Mutations in a nanobody designed against a putative pre-16S rRNA nuclease

The target was a putative pre-16S rRNA nuclease from bacteria. Its binding site comprised a loop near the N-terminus and a neighbouring, largely helical surface, both mixing nonpolar and charged side chains.

Target sequence: MLQLRVFGVDLGKKRIGAAVMDLEIGLPRPLPAINALGSLAKDAAQVAHLARIEQASAVVLGLPLMEGEETRMSSVVRRFGAEVEALGFPVRYVDESLTSAAAESAMFAAGLKSSERKKRLDSESACQILLRFKESHGE

Starting nanobody (VHH) sequence: QVQLVESGGGLVQAGGSLRLSCAASGSNIGGYLVGWYRQAPGKQRELVAAIDHLGRTGYADSVKGRFTLSRDNAKNTVYLQMNSLKPEDTAVYYCNVFSPDSYWGQGTQVTVSS

Predicted starting complex, target first:
């Protein structure tokens, strides 16, 4: 049976959240967050490298929307996405509104303490981005 | 070092049930994603079910509605309840902890006869 795997990214100025999900299983796995290198091209190279190691077939990016509208950060994410596509990965976008809050709430409900939640927030947000992608492609 | 021991396999008639256990020792696995895989002769090992560190579960389409994954962190153990078994579920079943060291158990044989 063919299993498709997607690589989720929560792009931040200092930290990049990362996660992976097998679509058949529908359950994301957080990966260690990555330090941003101050260049979209270098950061795209880091993401593409990890996506290749994880054998992902596509990269999913969260779009930071405000009241449904793209922001200045949305255009940064789209330029980042173009860099990732140039490195050979199809890119998909999902609305990341409130994904950090959803990640915090999920970790809190699971009993993680505040210090653990802070450490894991970026990659748990990437997990939420992948869950949102699953909902839009659950057909 | 983490050691994983699968148990609960055996021979069962189609339509029957088995409960597999994955018991870990040496380290606590409650903070990790744990997956059950299976491998039939001549086939690639495939992921069947997974439970994450937050207790969320996911299942392959071929087993949805028939298999249920749970974890008991106090016993450092993950369980796979397999119901409505079919001959095509026949395989060696392995558990795996998705950690930096990526540990596997020895596997437990499940054989479903018609």

All structures, and all gains, losses and ties, were computed rather than measured. In the starting model, binder L33 (CDR1) and D52 (CDR2) rested against target L27, and framework L47 against target I25. Binder H53 met target P30 and hydrogen-bonded to E124, while binder L54 covered target A106 and A110. Framework A60 and D61 adjoined target E24, and F98 (CDR3) lay against target R29. Each variant was made from, and compared with, the best design so far, called the parent. All mutations were in the binder.

1. The D52I and G58N mutations severely compromised predicted affinity. In the parent, D52 contacted target L27, and G58 grazed target I25 and L27. The variant could not be placed reliably. A side chain at 58 may have crowded the target loop, but neither mutation was tested alone.

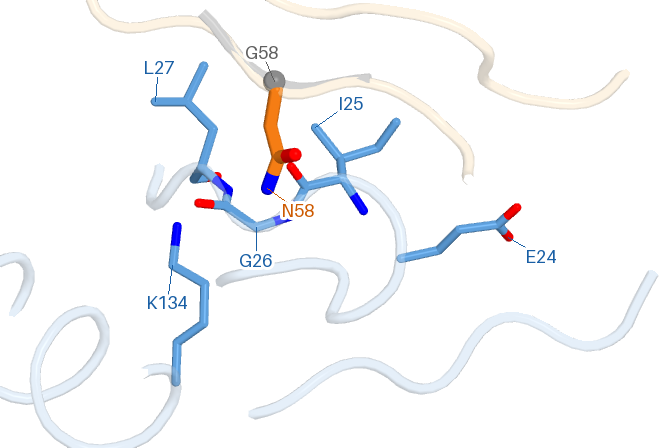
G58N on the parent's pose near target I25, G26 and L27, with the old side chain gray, the new one orange and target residues blue. Throughout, dashed lines are the polar contacts of just the one model drawn; only those that persist from model to model count as bonds in the text.

2. In short, I51E with L54R was predicted to be far worse. I51 had skimmed target L27, and L54 had covered target A106 and A110. No dependable complex emerged, perhaps because both mutations brought charge into nonpolar surroundings.

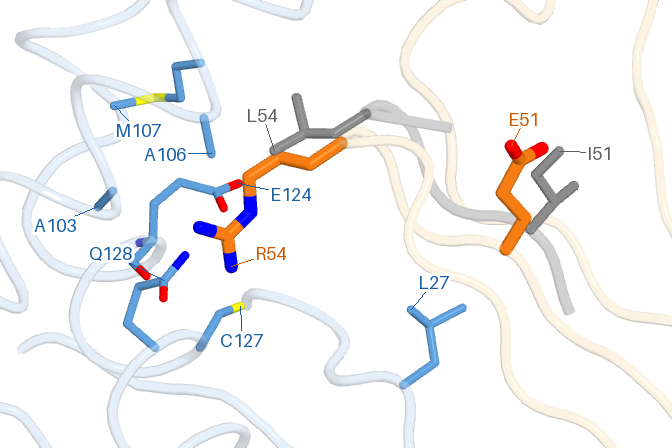
L54R and I51E on the parent's pose, near target L27, A106, M107 and E124.

3. H53F with Y59S was expected to improve binding. Position 53 exchanged its P30 contact and E124 hydrogen bond for packing against target A106, M107, A110 and E124, a mostly nonpolar patch that plausibly suited a phenyl ring. Binder G31 gained a backbone hydrogen bond to target R120, while position 59 stayed peripheral. This variant became the parent.

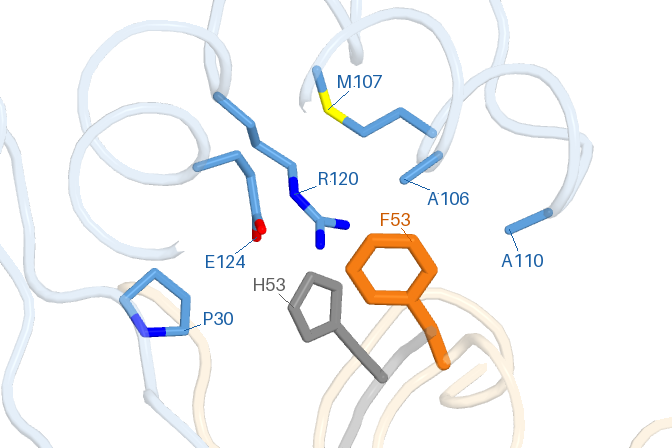
H53F with target P30, A106, M107, A110, R120 and E124.

4. The S59H and F98L mutations reduced modelled affinity. H59 formed a main-chain hydrogen bond with target I25, and L98 kept the contact with target R29. However, binder F53 moved from target A106 and M107 toward L112 and R120, and binder G31 lost its bond to R120. This rearrangement may have outweighed the new bond.

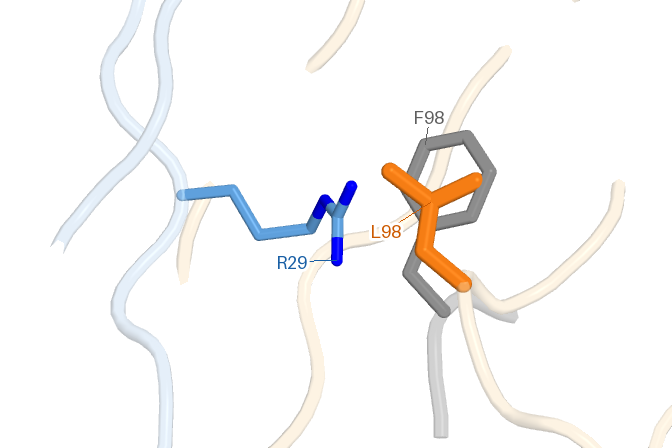
F98L beside target R29, with the parent laid onto the variant's pose.

5. The computed verdict on I51Y with S59R was much worse. Both original residues had only brushed the target loop, and the variant had no trustworthy pose, so contacts did not explain the loss. Position 51 usually faces the nanobody core, where tyrosine may have fitted poorly.

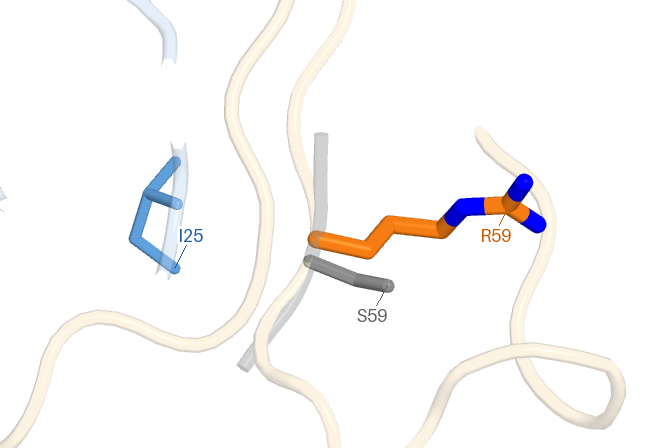
S59R beside target I25.

6. G31W with L54W was expected to weaken binding greatly. The parent's G31 backbone bonded to target R120, and its L54 touched target A106. Two bulky indole rings may have been too much for this surface, as no reliable pose was found.

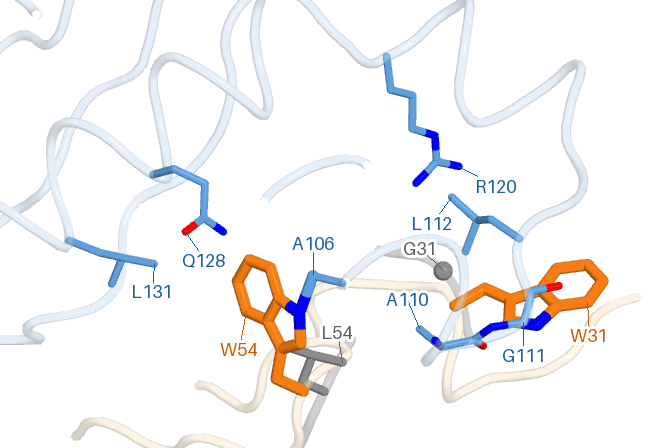
L54W and G31W with target A106, A110, G111, L112 and R120.

7. The F53N and L54A mutations sharply lowered predicted affinity. The binder adopted a different pose in which neither residue held a steady contact. Removing both hydrophobic side chains together probably released CDR2 from the patch around target A106.

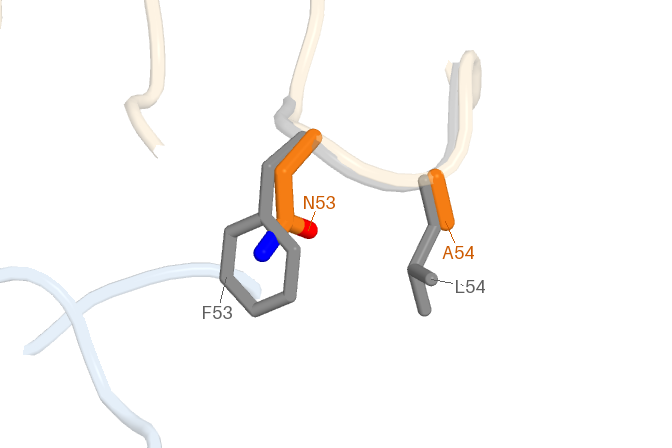
F53N and L54A, with the parent laid onto the variant's pose and no target residue near enough to draw.

8. In a word, the prediction for A50V with F98E was neutral. V50 packed against target L27 and R29, where alanine had made only glancing contact with the loop. E98 left R29 and merely grazed target P30, despite carrying a charge complementary to arginine. Gain and loss may have cancelled, and the parent was kept.

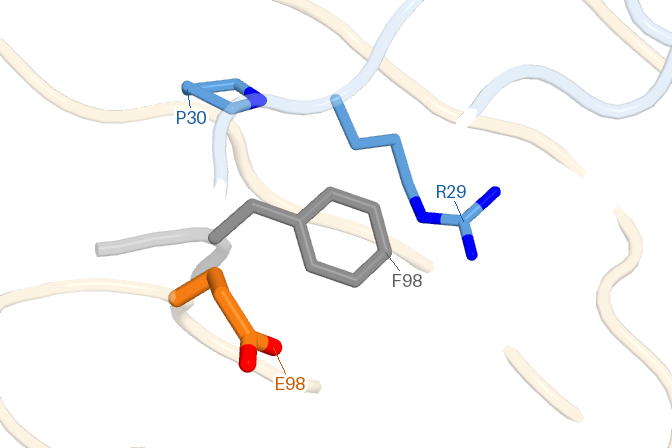
F98E with target R29 and P30.

9. L54I with S59Y was expected to leave binding about as it was. Leucine had packed against target A106, whereas its branched isomer only skimmed A106 and A110. Position 59 remained at the edge of target E24 and I25. Neither mutation was carried forward.

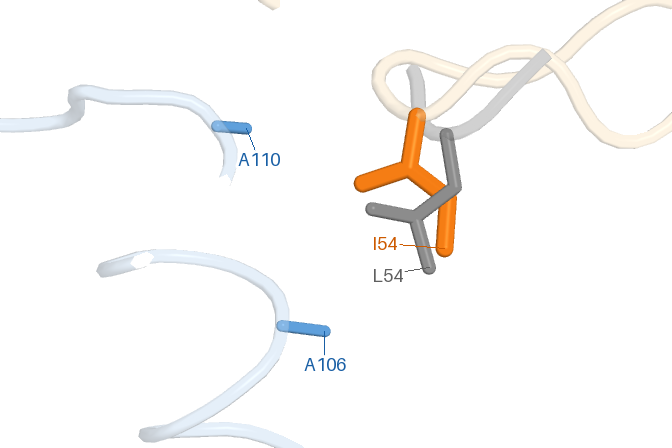
L54I with target A106 and A110.

10. The Y32R and I51G mutations severely compromised computed affinity. Y32 had hydrogen-bonded to target E116 and leaned on R120, while I51 scarcely reached target L27. The variant lacked a credible pose. Arginine may have been repelled by R120, and glycine may have loosened the base of CDR2.

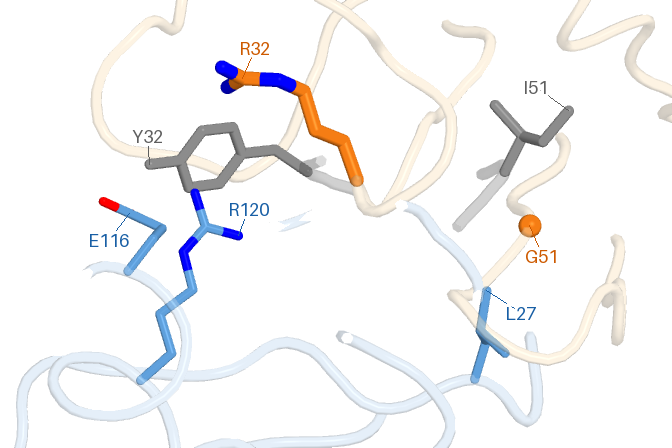
Y32R and I51G with target L27, E116 and R120.

11. Put briefly, Y32D with D52A was far worse in the prediction. Again, no pose could be assigned with confidence. Aspartate removed the ring that had met target R120 and risked repulsion from target E116. Binder D52 had been only lightly in touch with target L27, though its loss could also have mattered.

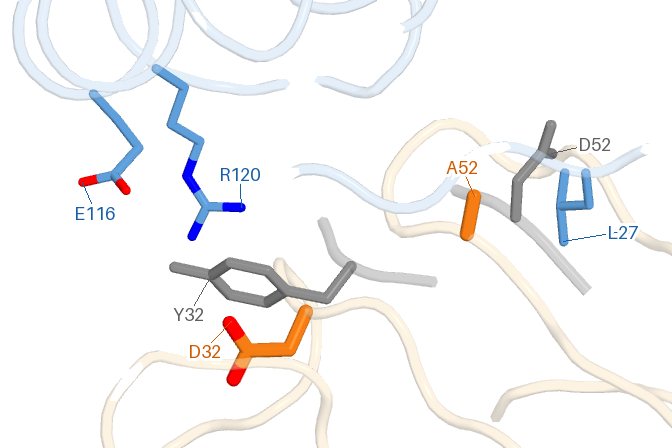
Y32D and D52A with target L27, E116 and R120.

12. F53S with F98S was expected to improve binding. S53 gave up the phenyl ring's helical contacts, only grazing target A110, and binder L54 lost target A106. Position 98 moved from target R29 to P30, framework Y37 gained a hydrogen bond to R29, and binder P100 settled against target P30 and L31. The smaller side chains may have let CDR3 and the framework approach the loop more closely. This variant became the parent.

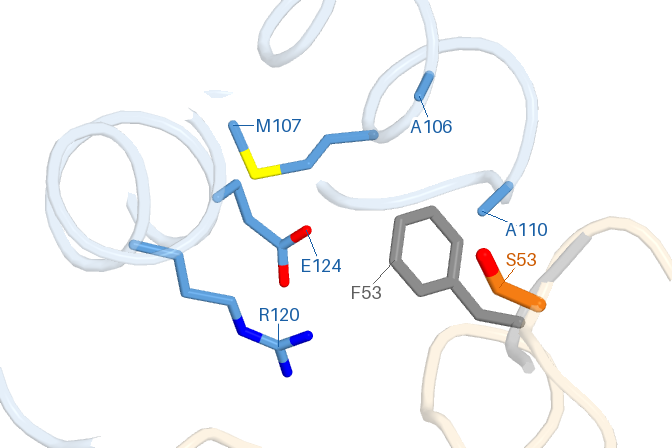
F53S with target A106, M107, A110, R120 and E124.

13. The R56Y and G58A mutations greatly reduced predicted affinity. R56 had lain loosely by target L27 and L131, and G58 by target I25 and L27. No reliable complex was obtained. As in variant 1, there may have been no room for a side chain at 58.

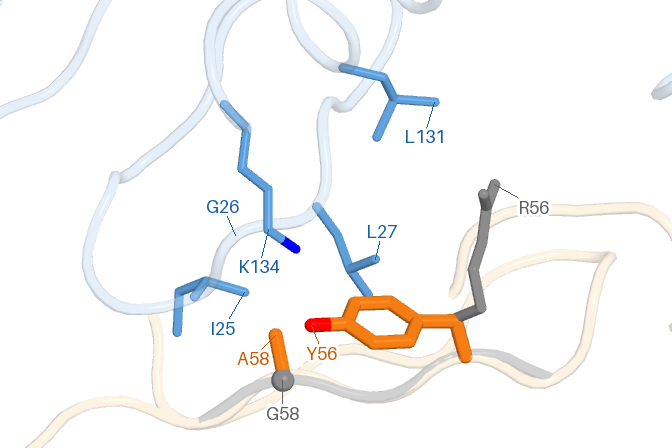
R56Y and G58A on the parent's pose, near target I25, G26, L27 and L131.

14. The modelled result for A50L with S98W was much worse. The binder moved to another surface, with L50 against target L4, L23 and F133, and W98 against target A58, P90, R92 and F133. The larger side chains probably could not fit beside the loop running from target I25 to P30.

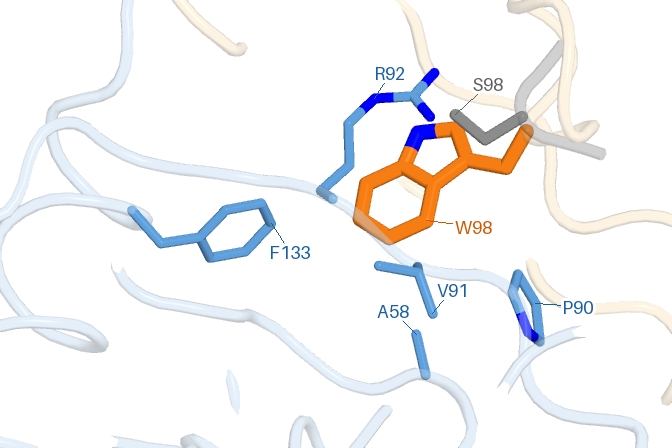
S98W with target A58, P90, R92 and F133, with the parent laid onto the variant's pose.

15. L33G with S98N was expected to weaken binding. Position 33 lost its packing against target R29, and position 98 moved from target P30 to R29. The pose shifted, breaking the bond from binder Y37 to R29 and separating binder Y32 from target R120. The leucine may have helped hold the target loop in register.

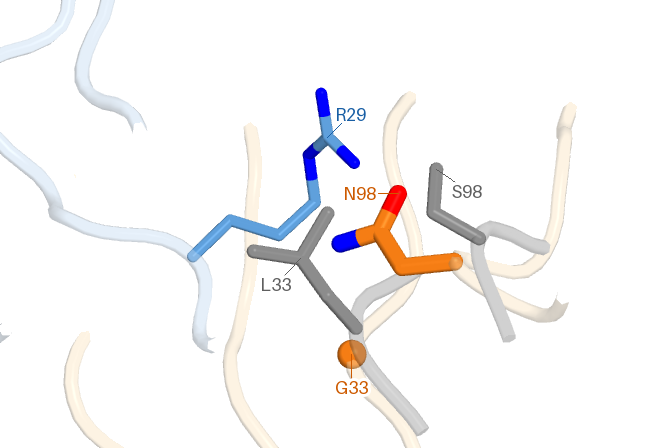
S98N and L33G near target R29, with the parent laid onto the variant's pose.

16. The G31Y and S59Y mutations boosted predicted affinity. Where glycine had hardly reached the target, Y31 packed against G111 and L112 and made a backbone hydrogen bond to R120. Position 59 remained peripheral, so Y31 seemed the likelier contributor, although it was not tested alone. This variant became the parent.

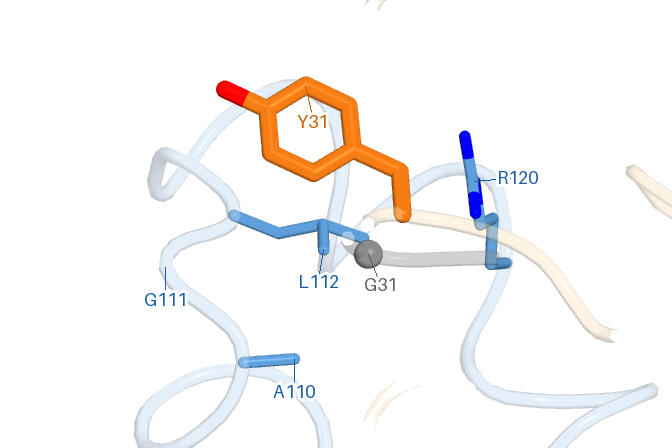
G31Y with target A110, G111, L112 and R120.

17. Summed up, G30Y with Y31F was predicted to be far worse. Y30, like glycine, only brushed target A110. F31 packed against target A110, G111 and L112 but lacked the backbone bond to R120, which gained a hydrogen bond from binder Y32 instead. These modest changes did not readily explain so large a loss.

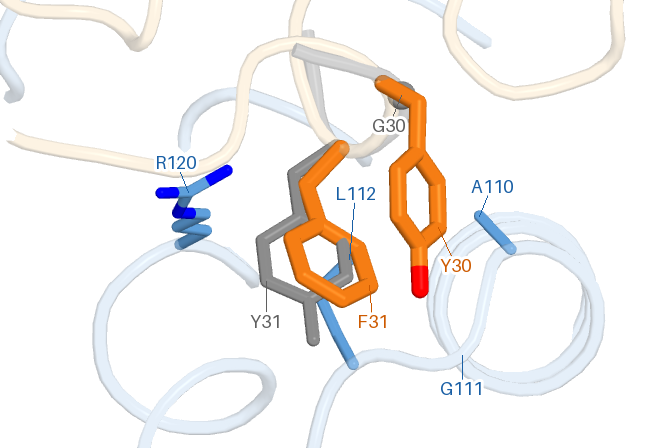
Y31F and G30Y with target A110, G111, L112 and R120.

18. Y32E with D101G was expected to weaken binding severely. Despite its opposite charge, E32 did not keep tyrosine's contact with target R120, and position 101 lost its light touch on target P32. Binder Y37, L47 and S98 also lost contacts with target R29, D22 and P30, respectively. A new salt bridge from binder R56 to target E124 apparently could not compensate.

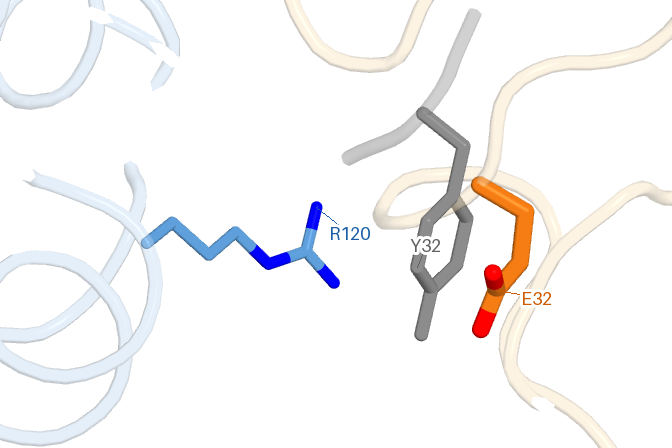
Y32E beside target R120.

The best design was variant 16, predicted to bind far better than the starting nanobody. It carried G31Y, H53S and F98S, with position 59 back at its original tyrosine, and its interface was modelled with confidence.

Final sequence: QVQLVESGGGLVQAGGSLRLSCAASGSNIGYYLVGWYRQAPGKQRELVAAIDSLGRTGYADSVKGRFTLSRDNAKNTVYLQMNSLKPEDTAVYYCNVSSPDSYWGQGTQVTVSS

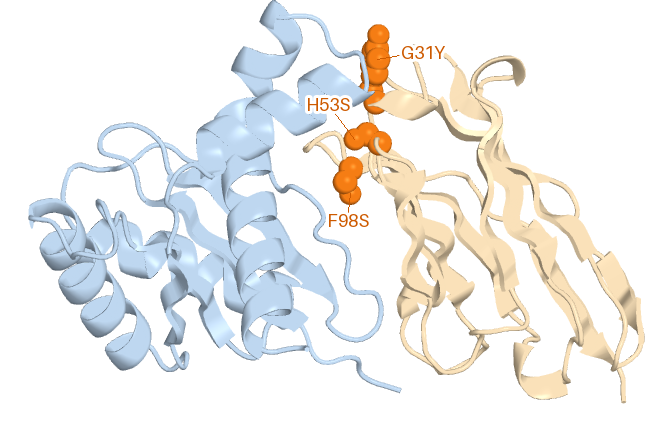
The final complex, with the target pale blue, the binder pale orange and side chains differing from the start as orange spheres.

Overall, the predictions favored a binder that engaged both the target's N-terminal loop and the region around its R120. In CDR1, this meant tyrosine at 31 against target G111 and L112, tyrosine at 32 against R120, and hydrophobic L33 against target L27 and R29. In CDR3, they favored a small serine at 98, introduced together with serine at 53, with P100 lying along target P30 to P32 and S99 making a backbone bond to R120. The framework shared the load: Y37 hydrogen-bonded to target R29, nonpolar L47 packed against target D22 and I25, and D61 made a backbone bond to target E24. In CDR2, an aliphatic residue suited position 54, which finished against target A109.

The predictions disfavored variants with charge at 32, glycine at 33, a replacement for I51 or G58, or added bulk at both 50 and 98. Because every mutation was made as part of a pair, these preferences for individual positions remained inferences.